# Shaping a nanobody to a YcfA family protein

A binder for this YcfA family protein from the Patescibacteria group faces a mixed surface. Hydrophobic side chains lie among acidic and basic ones, and a helix ends in glycines that leave its backbone exposed. The nanobody has to cover the nonpolar parts while finding partners for the polar groups it buries.

Target sequence: MTKREKRLRKLFRNPKTVSFKELDSVLRSFKFEVRQPRSGSSHYVYTKGEIQVSVPFKRPYVKEVYVKRVLELIGGENSEEKS

Starting nanobody: QVQLQESGGGLVQAGGSLRLSCAASGNILEILRNGWYRQAPGKERELVASISAYDTTNYADSVKGRFTISRDNAKNTVYLQMNSLKPEDTAVYYCAARTIRAAVESDPGGVEYDYWGQGTQVTVSS

Backbone model:
Amino acid sequence: MTKREKRLRKLFRNPKTVSFKELDSVLRSFKFEVRQPRSGSSHYVYTKGEIQVSVPFKRPYVKEVYVKRVLELIGGENSEEKS
Amino acid sequence: QVQLQESGGGLVQAGGSLRLSCAASGNILEILRNGWYRQAPGKERELVASISAYDTTNYADSVKGRFTISRDNAKNTVYLQMNSLKPEDTAVYYCAARTIRAAVESDPGGVEYDYWGQGTQVTVSS
């Protein structure tokens, strides 16, 4: 099992305890480009082609809902419309 | 390695109902999304429904309102409840799983499923 697989599995199993750094590392490993927050925002915007996801910075952990959104995007079928 | 076994197919009259089951075994903690596909004679395999590990569902337009996908985590089993069946639903139905490995090896938002069951026949007579 590769480092990428182990990292993704860890995040998938423990979405409540994911730091911003961990989530950013996963997104970058999938070649997303990151845009810094605009004035007054804590949201980092990640894009790859037509796919976009917004993640607010927070410590010690990103809110679970954003982590799950990213993990479902990586898991396929772009399921945003059915939440 | 993941193994998938479908059951619950059969012959039913139009307007009837069937529930398909997909039992998963092996490295089931690697599964990120389960799907049901179908293939009618002379047609391409098509997605019917899918469910993520976080219970987000997706349905083909042709089955919305009639079919419901669900999961029982205690039994490691995914179900497809098929109501108001039509002759057009006649097909071999396949259970599929998309794992962490498939996700790592594909683009985000990909639809590739890396494990498939053997299929179960559903025949709807008029």
């Amino acid at each position: 099992m590769t480092k990428r697989e182990k990292r993704l599995r860890k995040l998938f199993r423990n979405p409540k305890t994911v730091s911003f750094k961990e989530l950013d590392s996963v997104l970058r490993s999938f070649k997303f480009e990151v845009r810094q927050p605009r004035s007054g925002s804590s949201h980092y915007v990640y894009t790859k082609g037509e796919i976009q996801v917004s993640v607010p910075f927070k410590r010690p952990y990103v809110k679970e809902v954003y982590v799950k959104r990213v993990l479902e995007l990586i898991g396929g079928e772009n399921s945003e419309e059915k939440s | 390695q993941v193994q998938l076994q479908e059951s619950g197919g059969g012959l039913v009259q139009a307007g009837g109902s069937l529930r398909l089951s997909c039992a998963a075994s092996g490295n089931i903690l690697e599964i990120l999304r389960n799907g049901w596909y179908r293939q009618a004679p002379g047609k391409e395999r098509e997605l019917v429904a899918s469910i993520s590990a976080y219970d987000t569902t997706n349905y083909a337009d042709s089955v919305k309102g009639r079919f419901t996908i669900s999961r029982d985590n205690a039994k490691n089993t995914v179900y497809l409840q098929m109501n108001s069946l039509k002759p057009e639903d006649t097909a071999v139905y396949y259970c599929a799983a998309r794992t962490i490995r498939a996700a790592v090896e594909s683009d985000p938002g990909g639809v590739e499923y890396d494990y498939w069951g053997q299929g179960t026949q559903v025949t709807v007579s008029s």

Residues are numbered sequentially along each chain, not by an antibody scheme, and every swap is in the nanobody. All structures and effects on binding come from a model's predictions, and none has been measured.

## The hydrophobic patch and its rim

The first design combines L32F in CDR1 with A103G in CDR3. L32 rests against the target's F12 and G75, and A103 against its I74. The pair ranks lower than the start. F32 reaches additionally to the target's L71 and E72, while G103 only grazes I74 and F30. The lost methyl group or the bulkier ring could be responsible.

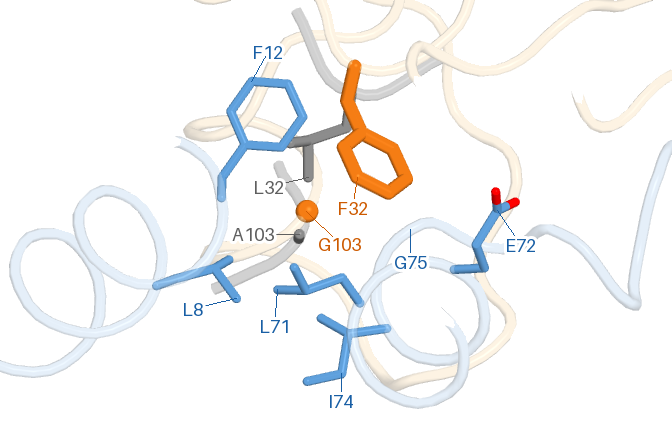
L32F and A103G near the target's F12, L71 and I74, with old side chains in gray, new ones in orange and target residues in blue. Each close-up shows one of several predicted models, with close polar atoms joined by dashes; only those that persist from model to model count as bonds in the text.

T57A and I100N come next. T57 in CDR2 has no stable contact, whereas I100 in CDR3 lies on the target's L8 and R9. This design ranks far lower, and the model cannot place it reliably. Putting a polar amide against leucine is the likelier cause, although T57A is not tested separately.

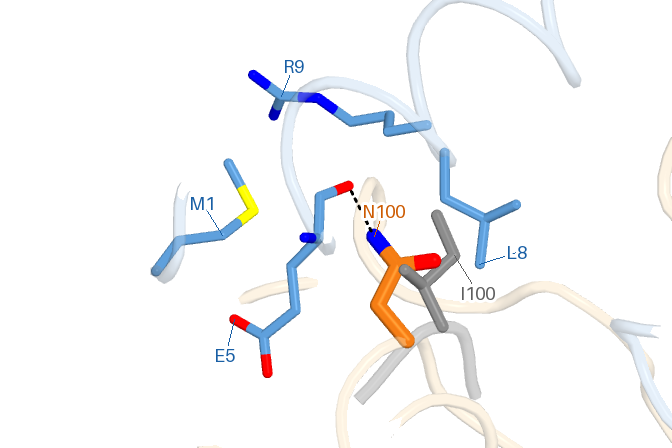
I100N beside the target's E5, L8 and R9.

Another design pairs L29R in CDR1 with E105R in CDR3. L29 just brushes the target's R13, and E105 has no lasting partner. Binding is predicted to strengthen, and this becomes the best design so far, with both swaps carried forward. The contacts do not explain the gain: R29 sits near the like charge of R13, and R105 also finds no steady partner.

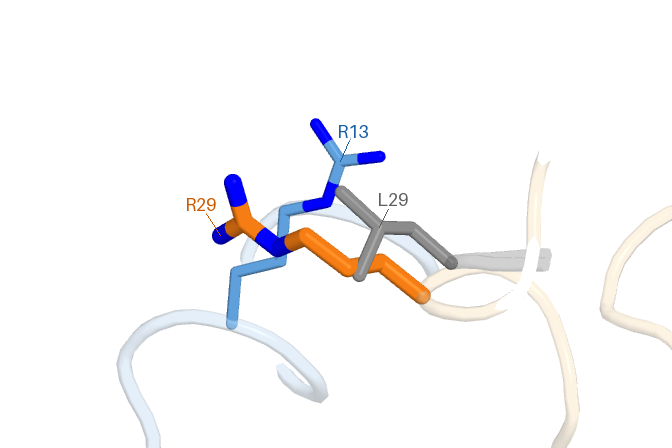
L29R near the target's R13.

## Around E72 and the CDR3 contacts

L32F returns, now with S52H in CDR2. L32 covers the target's F12 and G75, and S52 hydrogen-bonds to its E72. By the model, this design is much less likely to bind. F32 keeps leucine's partners, but H52 merely leans on E72, and the binder's R33 loses its salt bridge to that glutamate. Histidine may crowd a spot suited to a small hydroxyl, though F32 could share the cost.

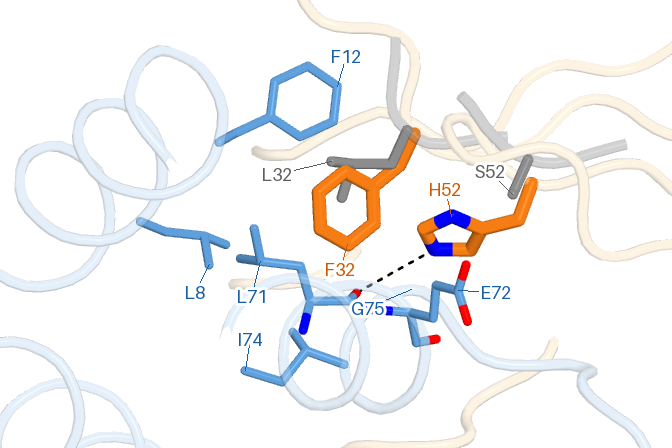
L32F and S52H with the target's F12, L71, E72 and G75.

N58H in CDR2 is tried with V104Y in CDR3. N58 skims the target's E77, while V104 packs against its R4 and E5 and hydrogen-bonds to R4 through the main chain. The result ranks far below the best design so far. Y104 keeps that bond but no longer packs against R4, and H58 makes only glancing contact. The tyrosine may be too large, but the two effects cannot be separated.

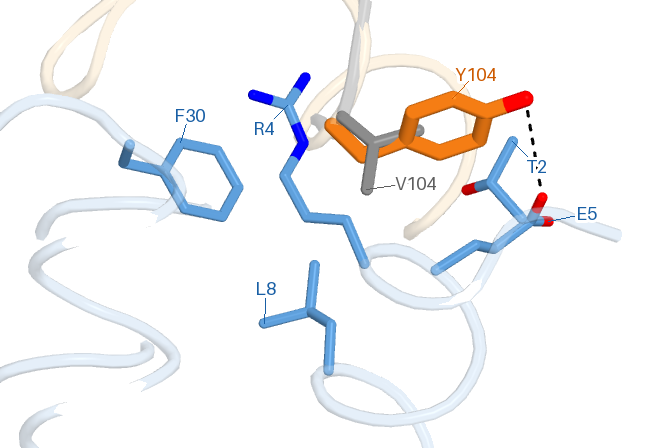
V104Y near the target's R4, E5 and L8.

R33H in CDR1 and G109T in CDR3 alter two polar contacts. R33 pairs with the target's E72 and lies along E77, and G109 makes a main-chain hydrogen bond with its L73. Predicted binding weakens sharply. H33 bonds to the backbone of G75 and T109 settles against I51, but the salt bridge and the L73 bond are gone. Histidine lacks arginine's reach and dependable charge, and threonine may distort the loop.

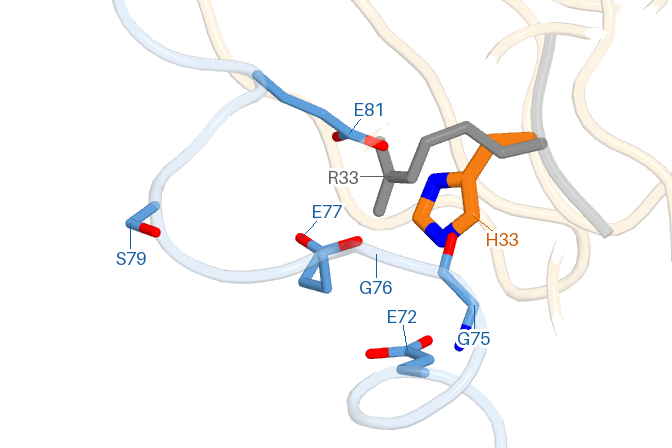
R33H among the target's E72, G75, G76 and E77.

Y54E changes only the CDR2 tyrosine that spreads over the target's F12, K68, L71 and E72. The design ranks far lower, and no reliable binding mode emerges. Glutamate probably fails to replace the ring's broad nonpolar surface, and it would also bring negative charge close to E72.

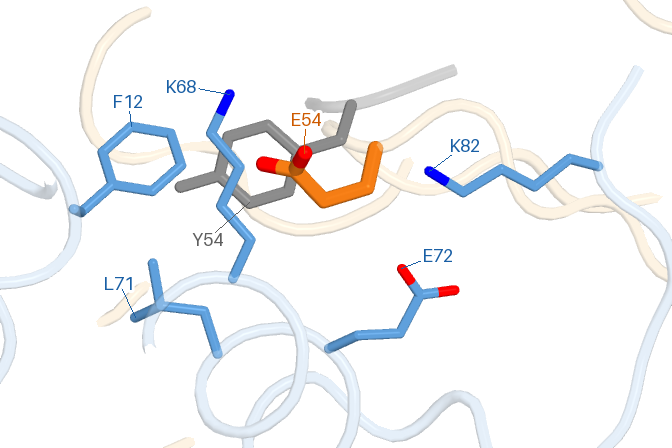
Y54E with the target's F12, K68, L71 and E72.

## CDR1 and its neighbours

E30D shortens an acid that forms salt bridges with the target's R9 and R13 and lies close to its E5. The ranking hardly moves, and the swap is not kept. D30 holds on to both arginines without the close approach to E5, suggesting that either chain length can supply the charge.

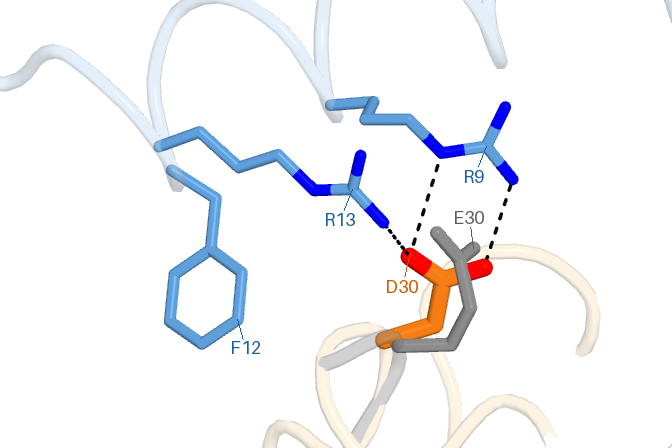
E30D facing the target's R9, F12 and R13.

I31T is combined with Y59E in CDR2. I31 makes only light contact with the target's F12, and Y59 has no regular partner. This design ranks about level with the best so far and is set aside. Both new residues remain peripheral. The binder's E30 gains packing against R9 and F12 while Y54 loses F12, changes that may offset each other.

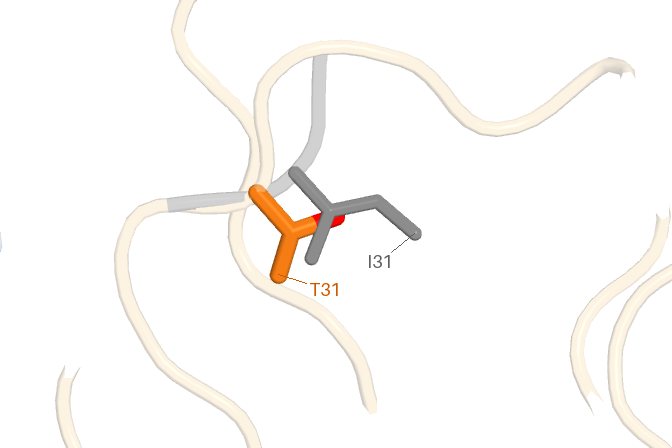
I31T, with no target residue close enough to be drawn.

I31D places an aspartate at the same position on the fringe of F12. The model rates it much less likely to bind. D31 still hardly meets the target, but the binder's R33 loses its salt bridge to E72. Since threonine appears tolerated, the added charge may unsettle CDR1 and act indirectly.

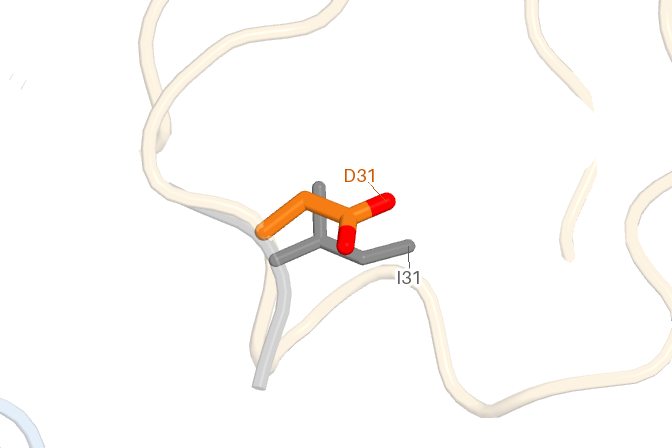
I31D, shown without target residues because none lies close enough.

R29I replaces the arginine near the target's R13 with a hydrophobic residue. It ranks lower, despite removing an apparent repulsion. I29 only brushes F12 and R13, and the binder's E30 loses its salt bridge to R13. Arginine seems to help here, perhaps by positioning its neighbour.

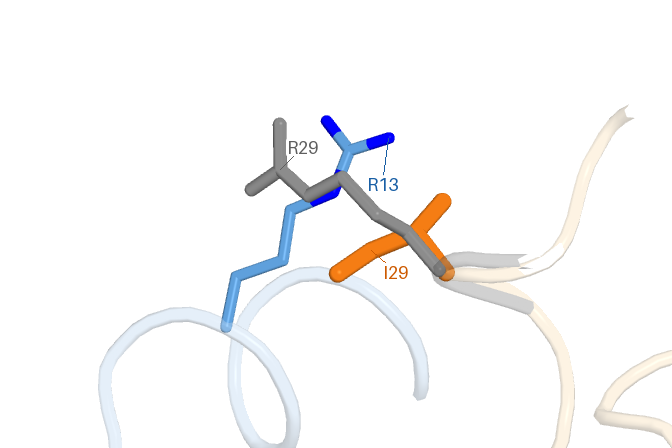
R29I next to the target's R13.

R33K keeps the positive charge on the residue that pairs with the target's E72 and rests on E77. It is predicted to weaken binding. K33 gives up both contacts and hydrogen-bonds to the backbone of G76. As with histidine, what is missing may be arginine's long, flat guanidinium-tipped side chain, so charge alone appears insufficient.

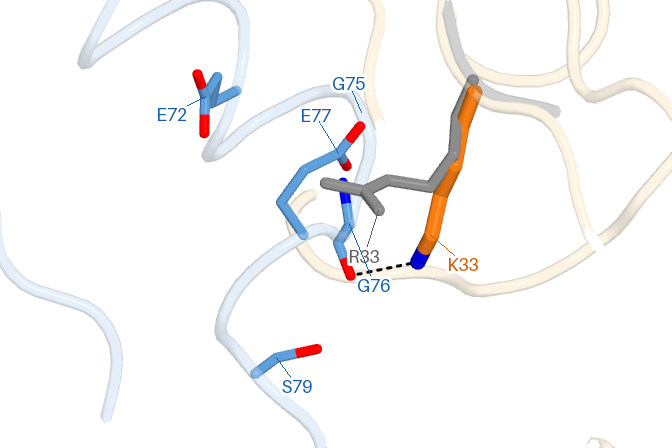
R33K near the target's E72, G76 and E77.

## CDR3 at the end of the helix

G110E adds an acid where glycine lightly touches the target's G76 and E77. Predicted binding is essentially unchanged, and the glycine stays. E110 only grazes S79. Elsewhere, the binder's R101 gains a salt bridge to E5 while G109 loses its bond with L73, so the loop seems to exchange contacts without net benefit.

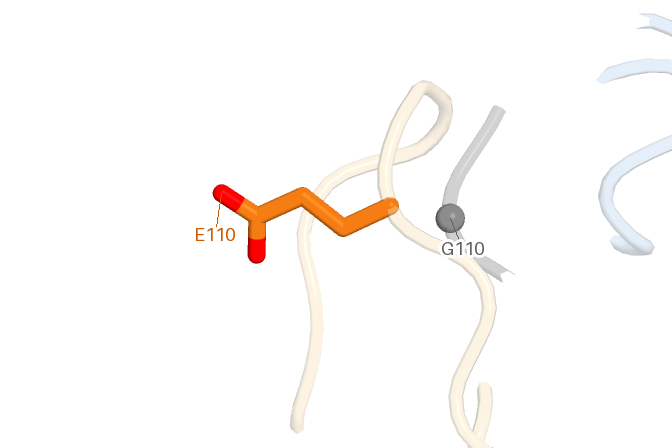
G110E, with no target residue within drawing range.

R98L removes an arginine that hydrogen-bonds to the backbone of the target's I74 and G75. This design ranks higher and becomes the best so far, so L98 is retained. Leucine packs against G75, the binder's G110 gains a main-chain bond with G76, and R101 pairs with E5, although D107 trades its salt bridge to K48 for packing. A compact nonpolar side chain may suit the flat glycine surface and spare the cost of burying a charge.

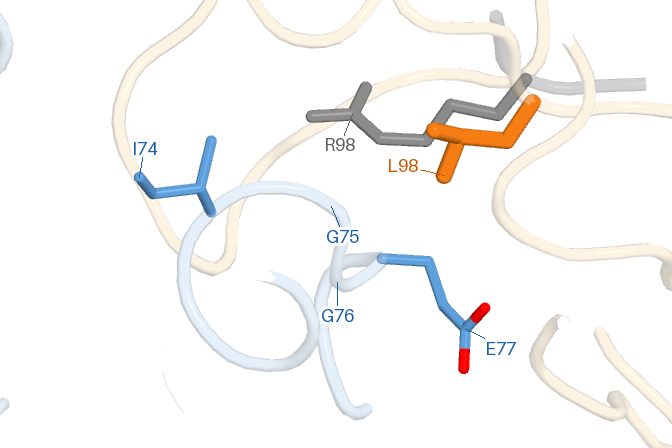
R98L against the target's I74, G75, G76 and E77.

## CDR2 and the face around F12

Y54E is tested on this background together with N58D. Y54 still covers the target's F12, K68, L71 and E72, and N58 now hydrogen-bonds to its E77. The design falls far down the ranking, with no dependable placement on the target. Y54E had that effect alone, so any further cost from an aspartate beside E77 is unknown.

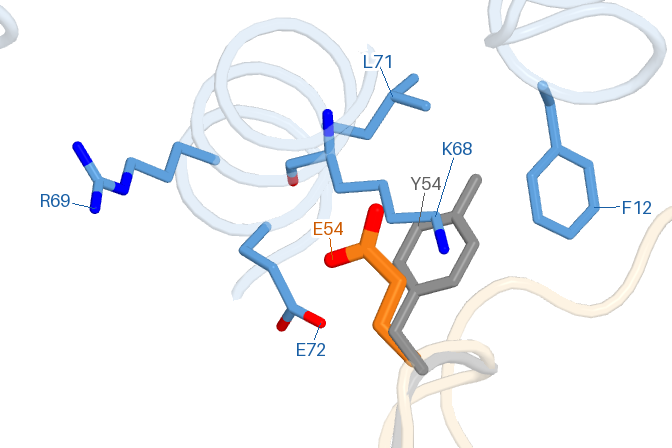
Y54E laid onto the earlier design's pose, near the target's F12, K68, L71 and E72.

E30D is also repeated, with E30 still bridging the target's R9 and R13. The two versions rank about equally, and glutamate is retained. D30 preserves both pairings, again suggesting that charge matters more than length.

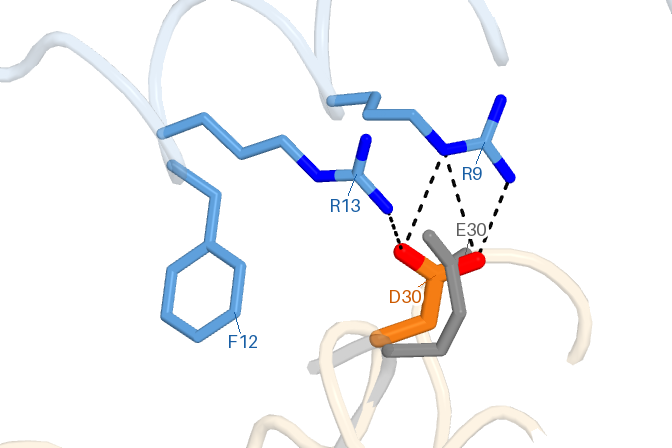
E30D alongside the target's R9, F12 and R13.

S52A accompanies I100L. S52 hydrogen-bonds to the target's E72, and I100 sits against its L8, R9 and F12. Binding is predicted to weaken greatly. L100 keeps the same partners, but A52 cannot make the hydrogen bond, the binder's R33 loses its bridge to E72, and Y54 loses packing against F12 and E72. The missing hydroxyl is the more plausible cause, as with S52H, though neither serine swap is tested alone.

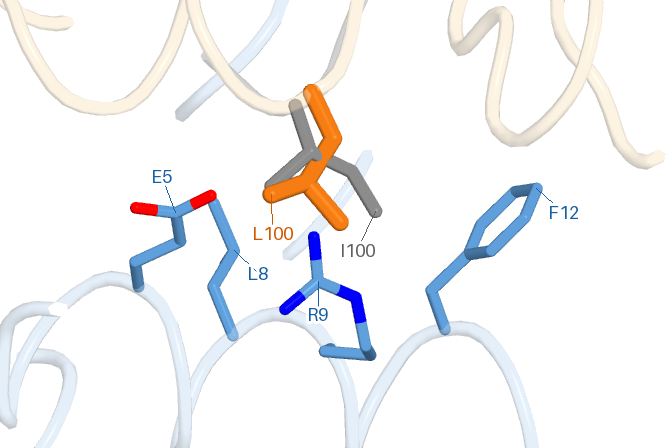
I100L with the target's L8, R9 and F12.

## The whole interface

The best design overall carries L29R, R98L and E105R. It ranks far above the start, and the model is confident of its interface.

Final nanobody: QVQLQESGGGLVQAGGSLRLSCAASGNIREILRNGWYRQAPGKERELVASISAYDTTNYADSVKGRFTISRDNAKNTVYLQMNSLKPEDTAVYYCAALTIRAAVRSDPGGVEYDYWGQGTQVTVSS

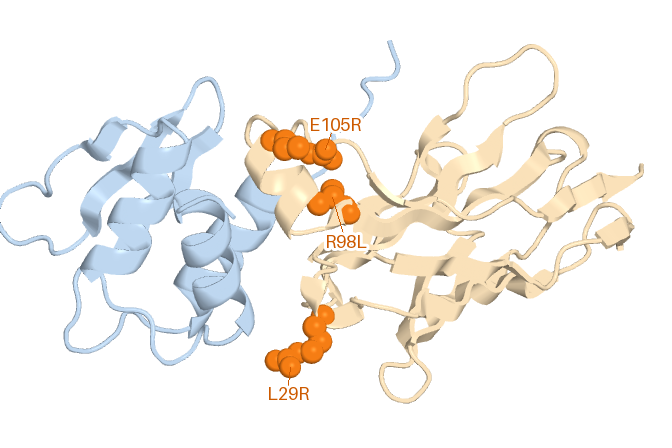
The final complex, with the target in pale blue, the binder in pale orange and side chains that differ from the start as orange spheres.

The predictions favor nonpolar cover for the target's L8, F12, L71 and G75. The clearest case is the binder's aromatic Y54, where glutamate is heavily penalized. Leucine is preferred to arginine at 98, despite giving up hydrogen bonds. L32, I100, A103 and V104 look worth keeping, although their replacements are only seen in pairs.

Around this patch, the model favors specific polar partners. The target's E72 and E77 are served by the binder's R33, which lysine does not adequately replace, and E72 probably needs the small hydroxyl of S52. The target's R9 and R13 accept either acid at binder position 30, with arginine preferred to isoleucine at 29. Glycine at 109 appears to suit the close backbone approach to L73.

Changes to avoid, by these predictions, are an acid at 54, aspartate at 31 and, less certainly, a polar residue at 100 or bulky rings at 32, 52 and 104. Positions 59 and 110 appear more forgiving.